User: The target is a DUF1902 domain-containing protein from Hyphomicrobiales, possibly just one domain of it.

Its sequence is: MDTITISAVAFEEEGVWVVQGIEYDICTHAKDPASVPTAFMRAIAENACITQHLGREPLQGIKPAPARFKALFDEAVTQVKPVRDGLGLPHLPIAAMDIRLAEHA

The starting design, a 78-residue minibinder, is: NKKKKKKKKREKKIKAKIKFFSKLLKRAEEQLREIENLKSAIGDRARESIKKRKRQFIELQKELIEKLEKELEELEKQ

A model of the two together, with the target as the first chain:
């Protein structure tokens, strides 16, 4: 498996932070912006683990997010630091991770 | 004897995977219920979007568990 880039945009809706992957249509939620990186990385790891056990390359077959989320991601300027340690994730060859906070959906 | 030991090891691994992914499925189903119970905590569009993706993920988890259960069933027949 070649190295992969994983991006997400997160936005707040009435006290819940929605976290939407870009290259992969994976969506989760977090209580606050500090929890966004952990929530997203856990969702990525779970999806990678499940696809791998289905006999696929990790994340294979998961389509990109709907276009409106790519647009929201491109406009977002606030980056949050990814968190990788202590999550028990499968070994993914992640070359870059870009998680951004959007001010509105 | 050697074949019997390999079969038992494989059965144990498959059972462990089913247990692990069943816990993951249970967690995903609990998260979906939490979102469904948040009437005005999130907007209707955001709630429906989250629910759609969680349901898609749940279906993928169920597919994997079914595959593992079939593998265990076939192995036990041998």
């Amino acid at each position: 498996m070649d190295t992969i880039t994983i991006s997400a945009v997160a936005f707040e809706e009435e006290g819940v932070w929605v976290v939407q992957g870009i290259e992969y249509d994976i969506c989760t939620h977090a209580k606050d912006p500090a929890s966004v990186p952990t929530a997203f990385m856990r969702a990525i790891a779970e999806n990678a683990c499940i696809t791998q056990h289905l006999g696929r390359e990790p994340l294979q077959g998961i389509k990109p997010a709907p276009a409106r989320f790519k647009a929201l991601f491109d406009e977002a300027v606030t980056q949050v630091k990814p968190v990788r340690d202590g999550l028990g994730l499968p070994h993914l060859p992640i070359a870059a991770m870009d998680i951004r906070l959007a001010e509105h959906a | 004897n050697k074949k019997k030991k390999k079969k038992k090891k494989r059965e144990k691994k498959i059972k462990a995977k089913i247990k692990f992914f069943s816990k993951l499925l249970k967690r995903a189903e609990e998260q979906l219920r939490e979102i469904e119970n948040l009437k005005s905590a999130i907007g209707d569009r955001a709630r429906e979007s989250i629910k759609k993706r969680k349901r898609q993920f749940i279906e993928l988890q169920k597919e994997l568990i079914e595959k593992l259960e079939k593998e265990l069933e076939e192995l036990e027949k041998q």

Where does it sit?

Advisor: Its two helices and their connecting loop lie across a target helix and the neighbouring strands and loops, a surface mixing hydrophobic and charged side chains. All structures and outcomes here are computed predictions, not measurements.

User: Each mutant changes the binder and is compared with the running best, initially the starting design. What does p.Leu60Phe do?

Advisor: Leu60, in the binder's second helix, rests against target Ile50 and Leu54. With phenylalanine, the modelled interaction gets weaker. The mutant has no reliable placement, so its contacts are unknown, but a rigid ring may fit this hydrophobic patch poorly.

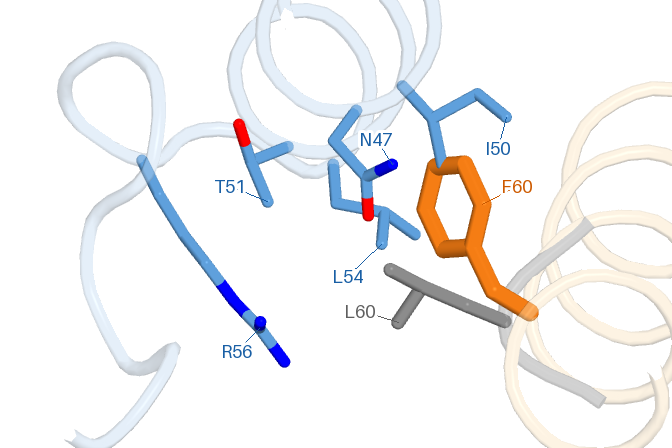
The p.Leu60Phe mutant is overlaid on the earlier pose near target Ile50 and Leu54, with the old side chain gray, the new one orange and target residues blue. In every panel, a dashed line is a polar contact in that particular model; the discussion ignores those that don't recur across predictions.

User: And p.Leu60Ala?

Advisor: This trims the same leucine to a methyl group. The modelled interaction weakens, again without a dependable pose. Alanine probably cannot reach target Ile50 and Leu54, so the position seems to need leucine's size and shape.

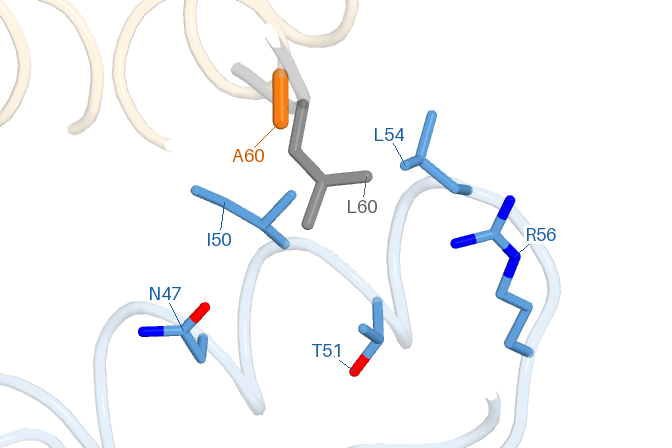
The p.Leu60Ala replacement is shown with target Ile50 and Leu54.

User: What about p.Lys54Thr?

Advisor: Lys54, also in the second helix, only grazes target Thr28 and His29. The predicted interaction is weaker, and the binder's position becomes uncertain. Such faint contacts explain little, though threonine is shorter and less suited to helices.

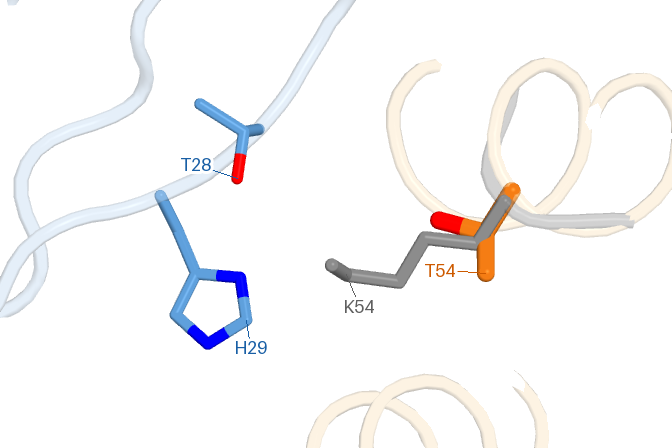
Target Thr28 and His29 are drawn beside p.Lys54Thr.

User: How does p.Gln61Glu fare?

Advisor: Gln61 leans from the second helix onto target Ile50. Glutamate weakens the modelled interaction and leaves no trustworthy pose. Its shape is almost the same, so placing a charge beside a hydrophobic residue is the likely cost.

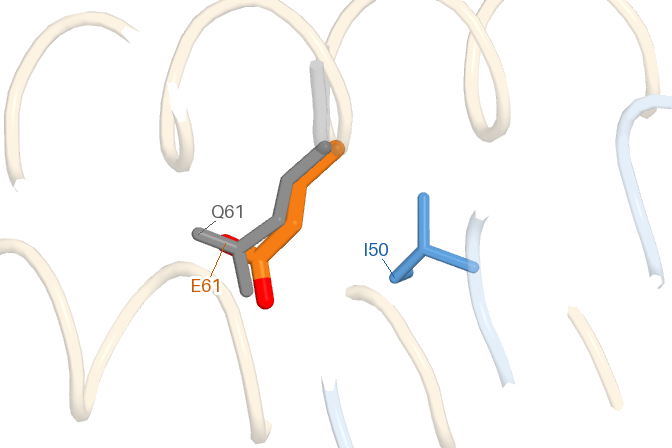
The p.Gln61Glu replacement appears with target Ile50.

User: What happens with p.Lys17Leu?

Advisor: Lys17, in the first helix, lies against target His53. The modelled interaction gets weaker, and the complex cannot be placed with confidence. Perhaps leucine lacks the reach to lie along the histidine ring.

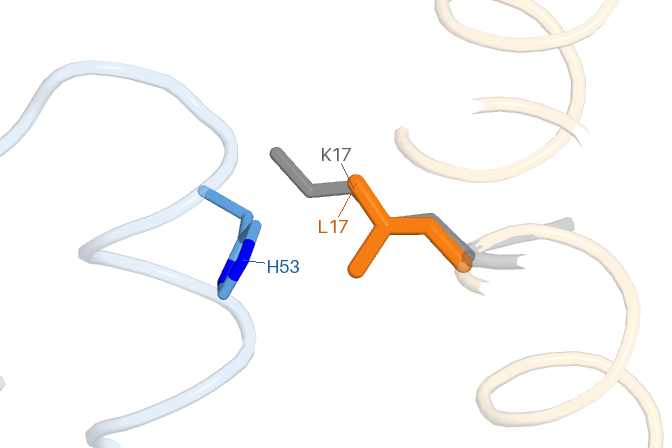
Target His53 is shown with p.Lys17Leu.

User: And p.Ala46Glu?

Advisor: Ala46, at the start of the second helix, touches target Glu13. The result is a weaker predicted interaction with no dependable pose. A larger, acidic side chain could crowd this spot and repel that glutamate.

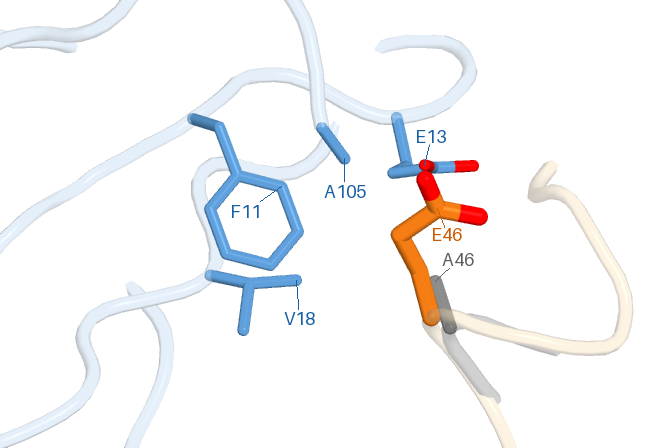
The p.Ala46Glu mutant is overlaid on the earlier pose near target Phe11, Glu13 and Val18.

User: What does p.Ser49His do?

Advisor: Ser49, in the second helix, just brushes target Phe69. The modelled interaction gets much stronger, and this mutant becomes the running best. His49 hydrogen-bonds to target Asp25 and nestles against Pro66 and Phe69. Binder Lys39 and Ser40 also gain backbone hydrogen bonds to target Glu14, and Ser40 bonds to Glu13. Histidine probably fills space that serine leaves empty, offering a ring to the hydrophobic residues and a nitrogen to the acid.

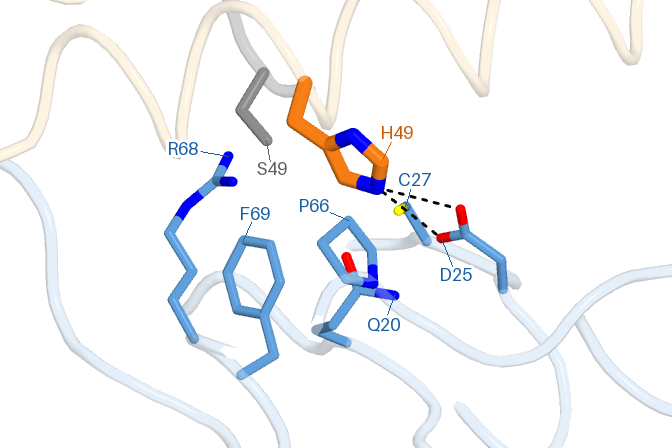
Target Asp25, Pro66 and Phe69 surround p.Ser49His.

User: With His49 in place, what about p.Ile50Asn?

Advisor: The binder's Ile50, in the second helix, sits on target Val18 and Cys27. Asparagine strengthens the modelled interaction and is carried forward with His49. It keeps those contacts and hydrogen-bonds to the backbone of target Thr28. Elsewhere, binder Arg47 gains a backbone hydrogen bond to target Glu13 and a salt bridge with Glu14, and binder Arg27 meets target Arg42, while binder Ser40 loses its bonds. The likely advantage is an amide that pairs with the strand's backbone, which isoleucine's side chain cannot do.

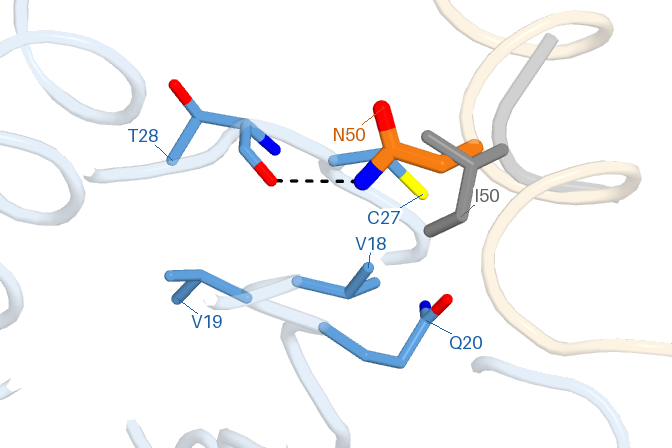
The p.Ile50Asn replacement is shown with target Val18, Cys27 and Thr28.

User: How does p.Glu34Val compare?

Advisor: Glu34, in the first helix, hydrogen-bonds to target His29. The predicted interaction gets weaker. Valine touches the histidine but cannot bond to it. Binder Gln31 gains a hydrogen bond to target Thr28, but binder Asn50 loses its own, and Arg47 loses its bonds to target Glu13 and Glu14. A polar partner for His29 may help keep this region aligned.

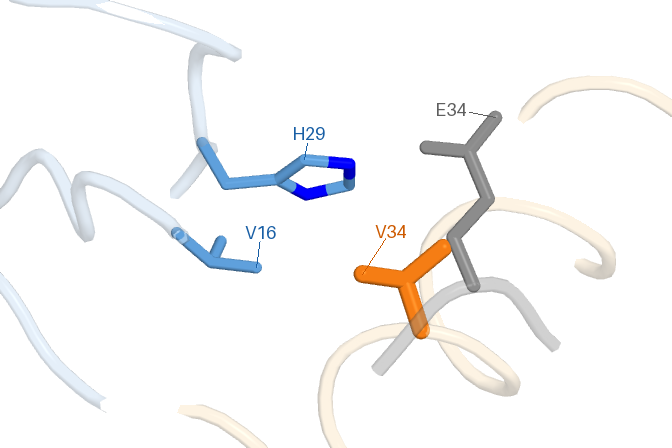
Target Val16 and His29 are drawn with p.Glu34Val.

User: And p.Gln61Ile?

Advisor: Binder Gln61 still rests on target Ile50, and replacing it weakens the modelled interaction. Isoleucine keeps that contact, and binder Phe20 reaches target Cys49. However, binder Leu64 leaves target Ile50, and binder Lys54 loses a hydrogen bond it has in the running best, to target His29. Branching may shift the helix. Together with the glutamate result, this suggests a preference for a neutral, flexible side chain.

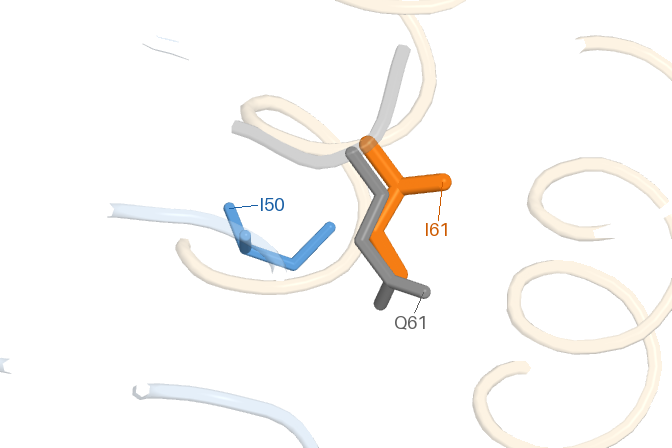
The p.Gln61Ile replacement appears beside target Ile50.

User: What about p.Gln31Asp?

Advisor: Gln31, in the first helix, lies against target His29. The modelled interaction is about the same, so the running best stays. Aspartate keeps the contact, while binder Arg27 slips off target Arg42. Either polar side chain seems adequate here.

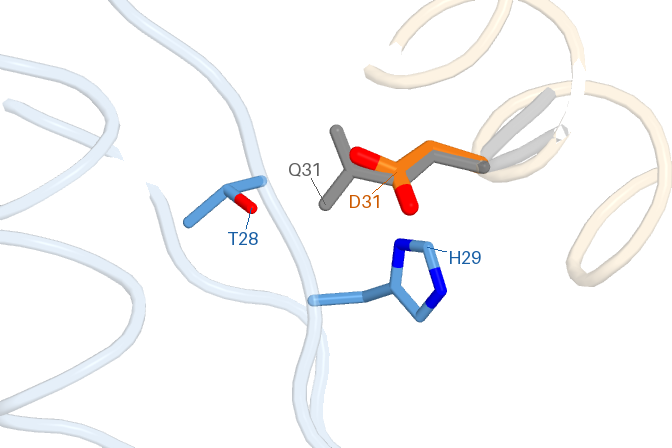
Target Thr28 and His29 are shown with p.Gln31Asp.

User: What does p.Arg53Gln do?

Advisor: Arg53, in the second helix, lies over target Asp25 and Cys27, forming a salt bridge with Asp25 and a hydrogen bond to its backbone. With glutamine, the predicted interaction is weaker. Gln53 bonds to the backbones of both residues and touches target Ile26, but the salt bridge is gone. Binder Arg47, Asn50 and Lys54 also lose hydrogen bonds, though Arg45 gains one. The charge pair probably anchors the helix better than a neutral amide can.

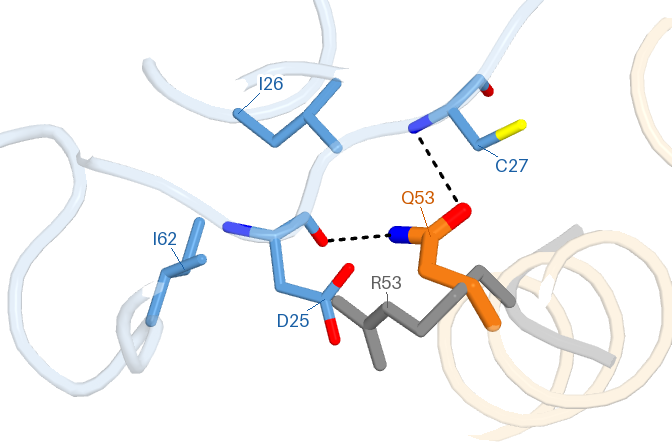
The p.Arg53Gln replacement is drawn with target Asp25, Ile26 and Cys27.

User: How about p.Lys17Trp?

Advisor: Binder Lys17 still lies along target His53. Tryptophan leaves the modelled interaction essentially unchanged and is not kept. It touches the same histidine, suggesting that positive charge is dispensable here.

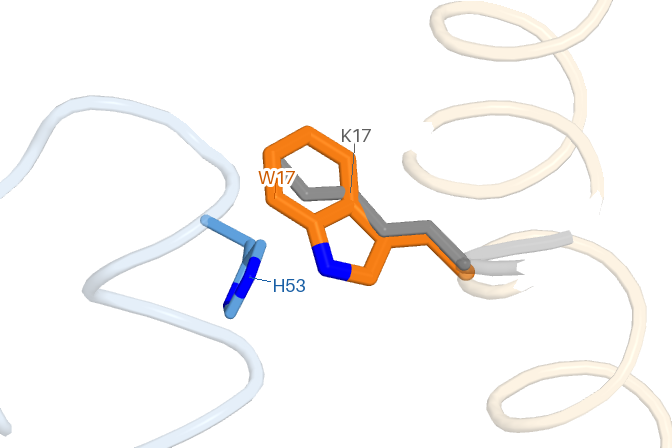
Target His53 appears with p.Lys17Trp.

User: And p.Lys17Arg?

Advisor: This exchanges the lysine beside target His53 for another long, basic residue. The predicted interaction holds steady, and lysine stays. Arginine preserves the contact. Reach could explain why it and tryptophan are tolerated, but leucine was tried in the starting design, so the comparison is imperfect.

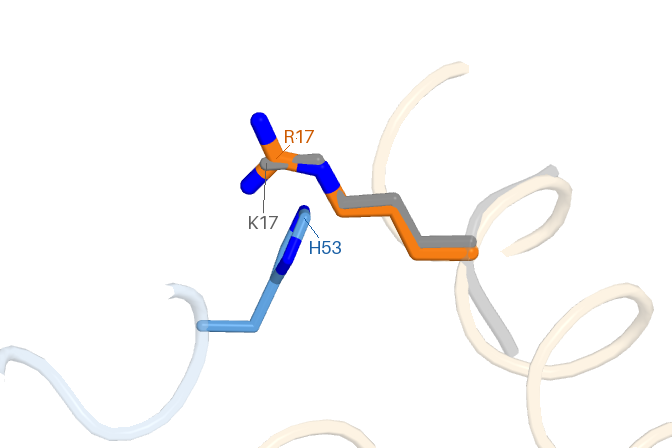
The p.Lys17Arg replacement is shown beside target His53.

User: What happens with p.Leu24Phe?

Advisor: Leu24, in the first helix, contacts target Glu46 and Ile50. The modelled interaction stays about level, and the running best stands. Phenylalanine keeps both contacts and adds target Cys49, while binder Arg47 settles against target Glu14. There seems to be room for a ring, but little benefit from it.

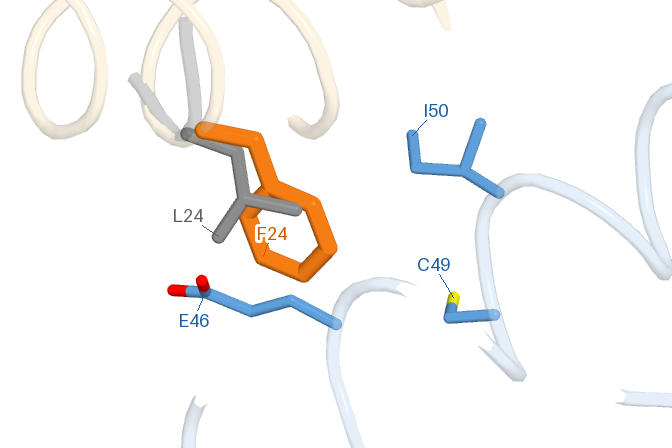
Target Glu46, Cys49 and Ile50 are drawn around p.Leu24Phe.

User: And p.Glu34Gln?

Advisor: Binder Glu34 supplies a hydrogen bond to target His29. The predicted interaction shows no real change, so glutamate stays. Glutamine makes the bond too. Set beside valine, this suggests that hydrogen bonding matters more here than charge.

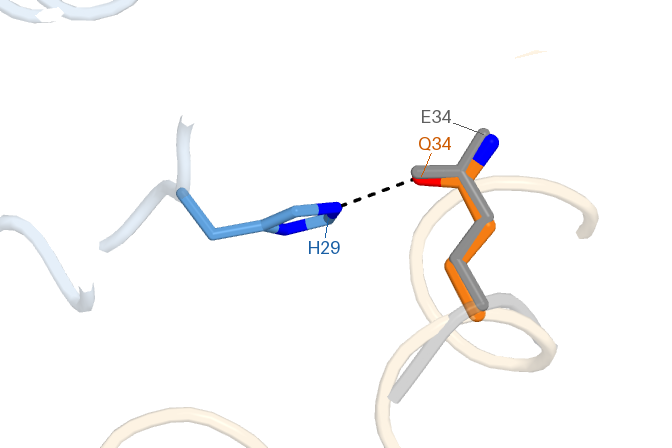
The p.Glu34Gln replacement appears with target His29.

User: What does p.His49Trp do?

Advisor: Binder His49 bonds to target Asp25 and fits against Pro66 and Phe69. The modelled interaction gets much weaker. Tryptophan retains these contacts and presses against Asp25, but binder Arg47 loses its bonds to target Glu13 and Glu14, and binder Asn50 its bond to target Thr28. The larger ring may lever the helix away from the strands. Serine appears too small for this spot and tryptophan too large.

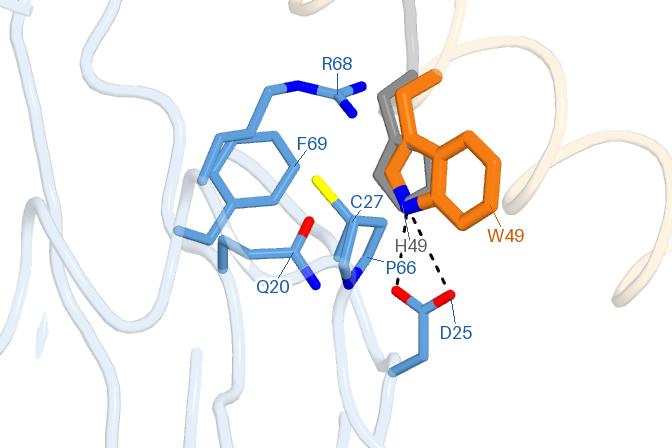
Target Asp25, Pro66 and Phe69 are shown around p.His49Trp.

User: How does p.Lys39Tyr fare?

Advisor: Lys39, in the binder's loop, has only a glancing contact with target Glu14. Tyrosine makes the predicted interaction much weaker. It lies against Glu14, and the contacts do not explain so large a drop. Losing a positive charge near target Glu13 and Glu14 is one possibility.

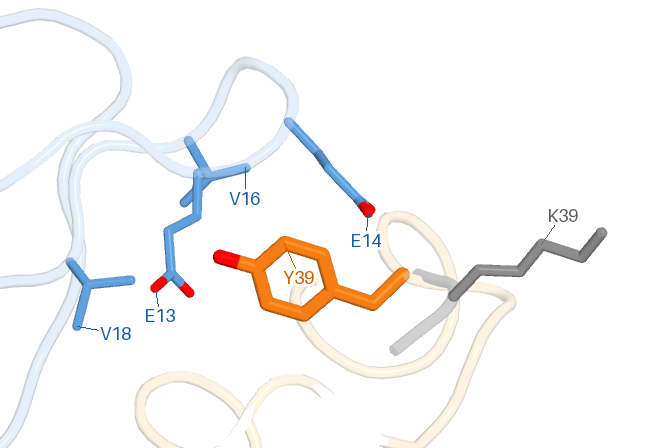
The p.Lys39Tyr replacement is drawn with target Glu13, Glu14 and Val16.

User: Which design is best overall?

Advisor: It is p.Ser49His+p.Ile50Asn, whose modelled interaction is much stronger than the starting design's, with a confidently predicted interface.

Its sequence is: NKKKKKKKKREKKIKAKIKFFSKLLKRAEEQLREIENLKSAIGDRAREHNKKRKRQFIELQKELIEKLEKELEELEKQ

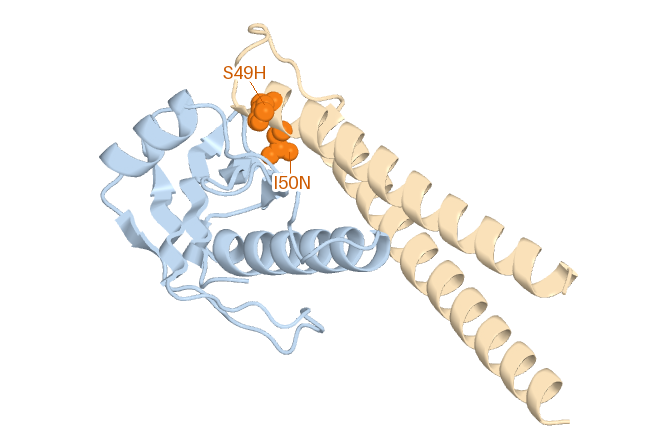
The whole final complex has the target in pale blue, the binder in pale orange and the side chains that differ from the start as orange spheres.

User: What does this target want from a binder?

Advisor: The predictions favor hydrophobic cover on the target's helix and well-fitted polar groups along its strands and loops. Binder Phe21, Leu24, Phe57, Leu60 and Leu64 cover the patch around target Ile50, His53 and Leu54. Of these, only positions 24 and 60 were varied: 24 tolerates phenylalanine, while 60 prefers leucine to either a ring or a methyl group. Nearby, glutamine is favored at binder position 61, and a long side chain seems to suit 17.

On the polar side, the predictions favor histidine at binder position 49, fitted against target Asp25, Pro66 and Phe69, and asparagine at 50, bonded to the backbone of target Thr28. They also favor arginine at binder position 53 for target Asp25, and glutamate or glutamine at 34 for target His29.

In the binder, they argue against an oversized ring at 49, an acid at 46 or 61, and short branched residues at 34, 54 or 61. Lysine is preferred to tyrosine at 39, despite its faint contact. Extra contacts alone are a poor guide, since several mutants gain some while losing the bonds that appear to hold the second helix in place.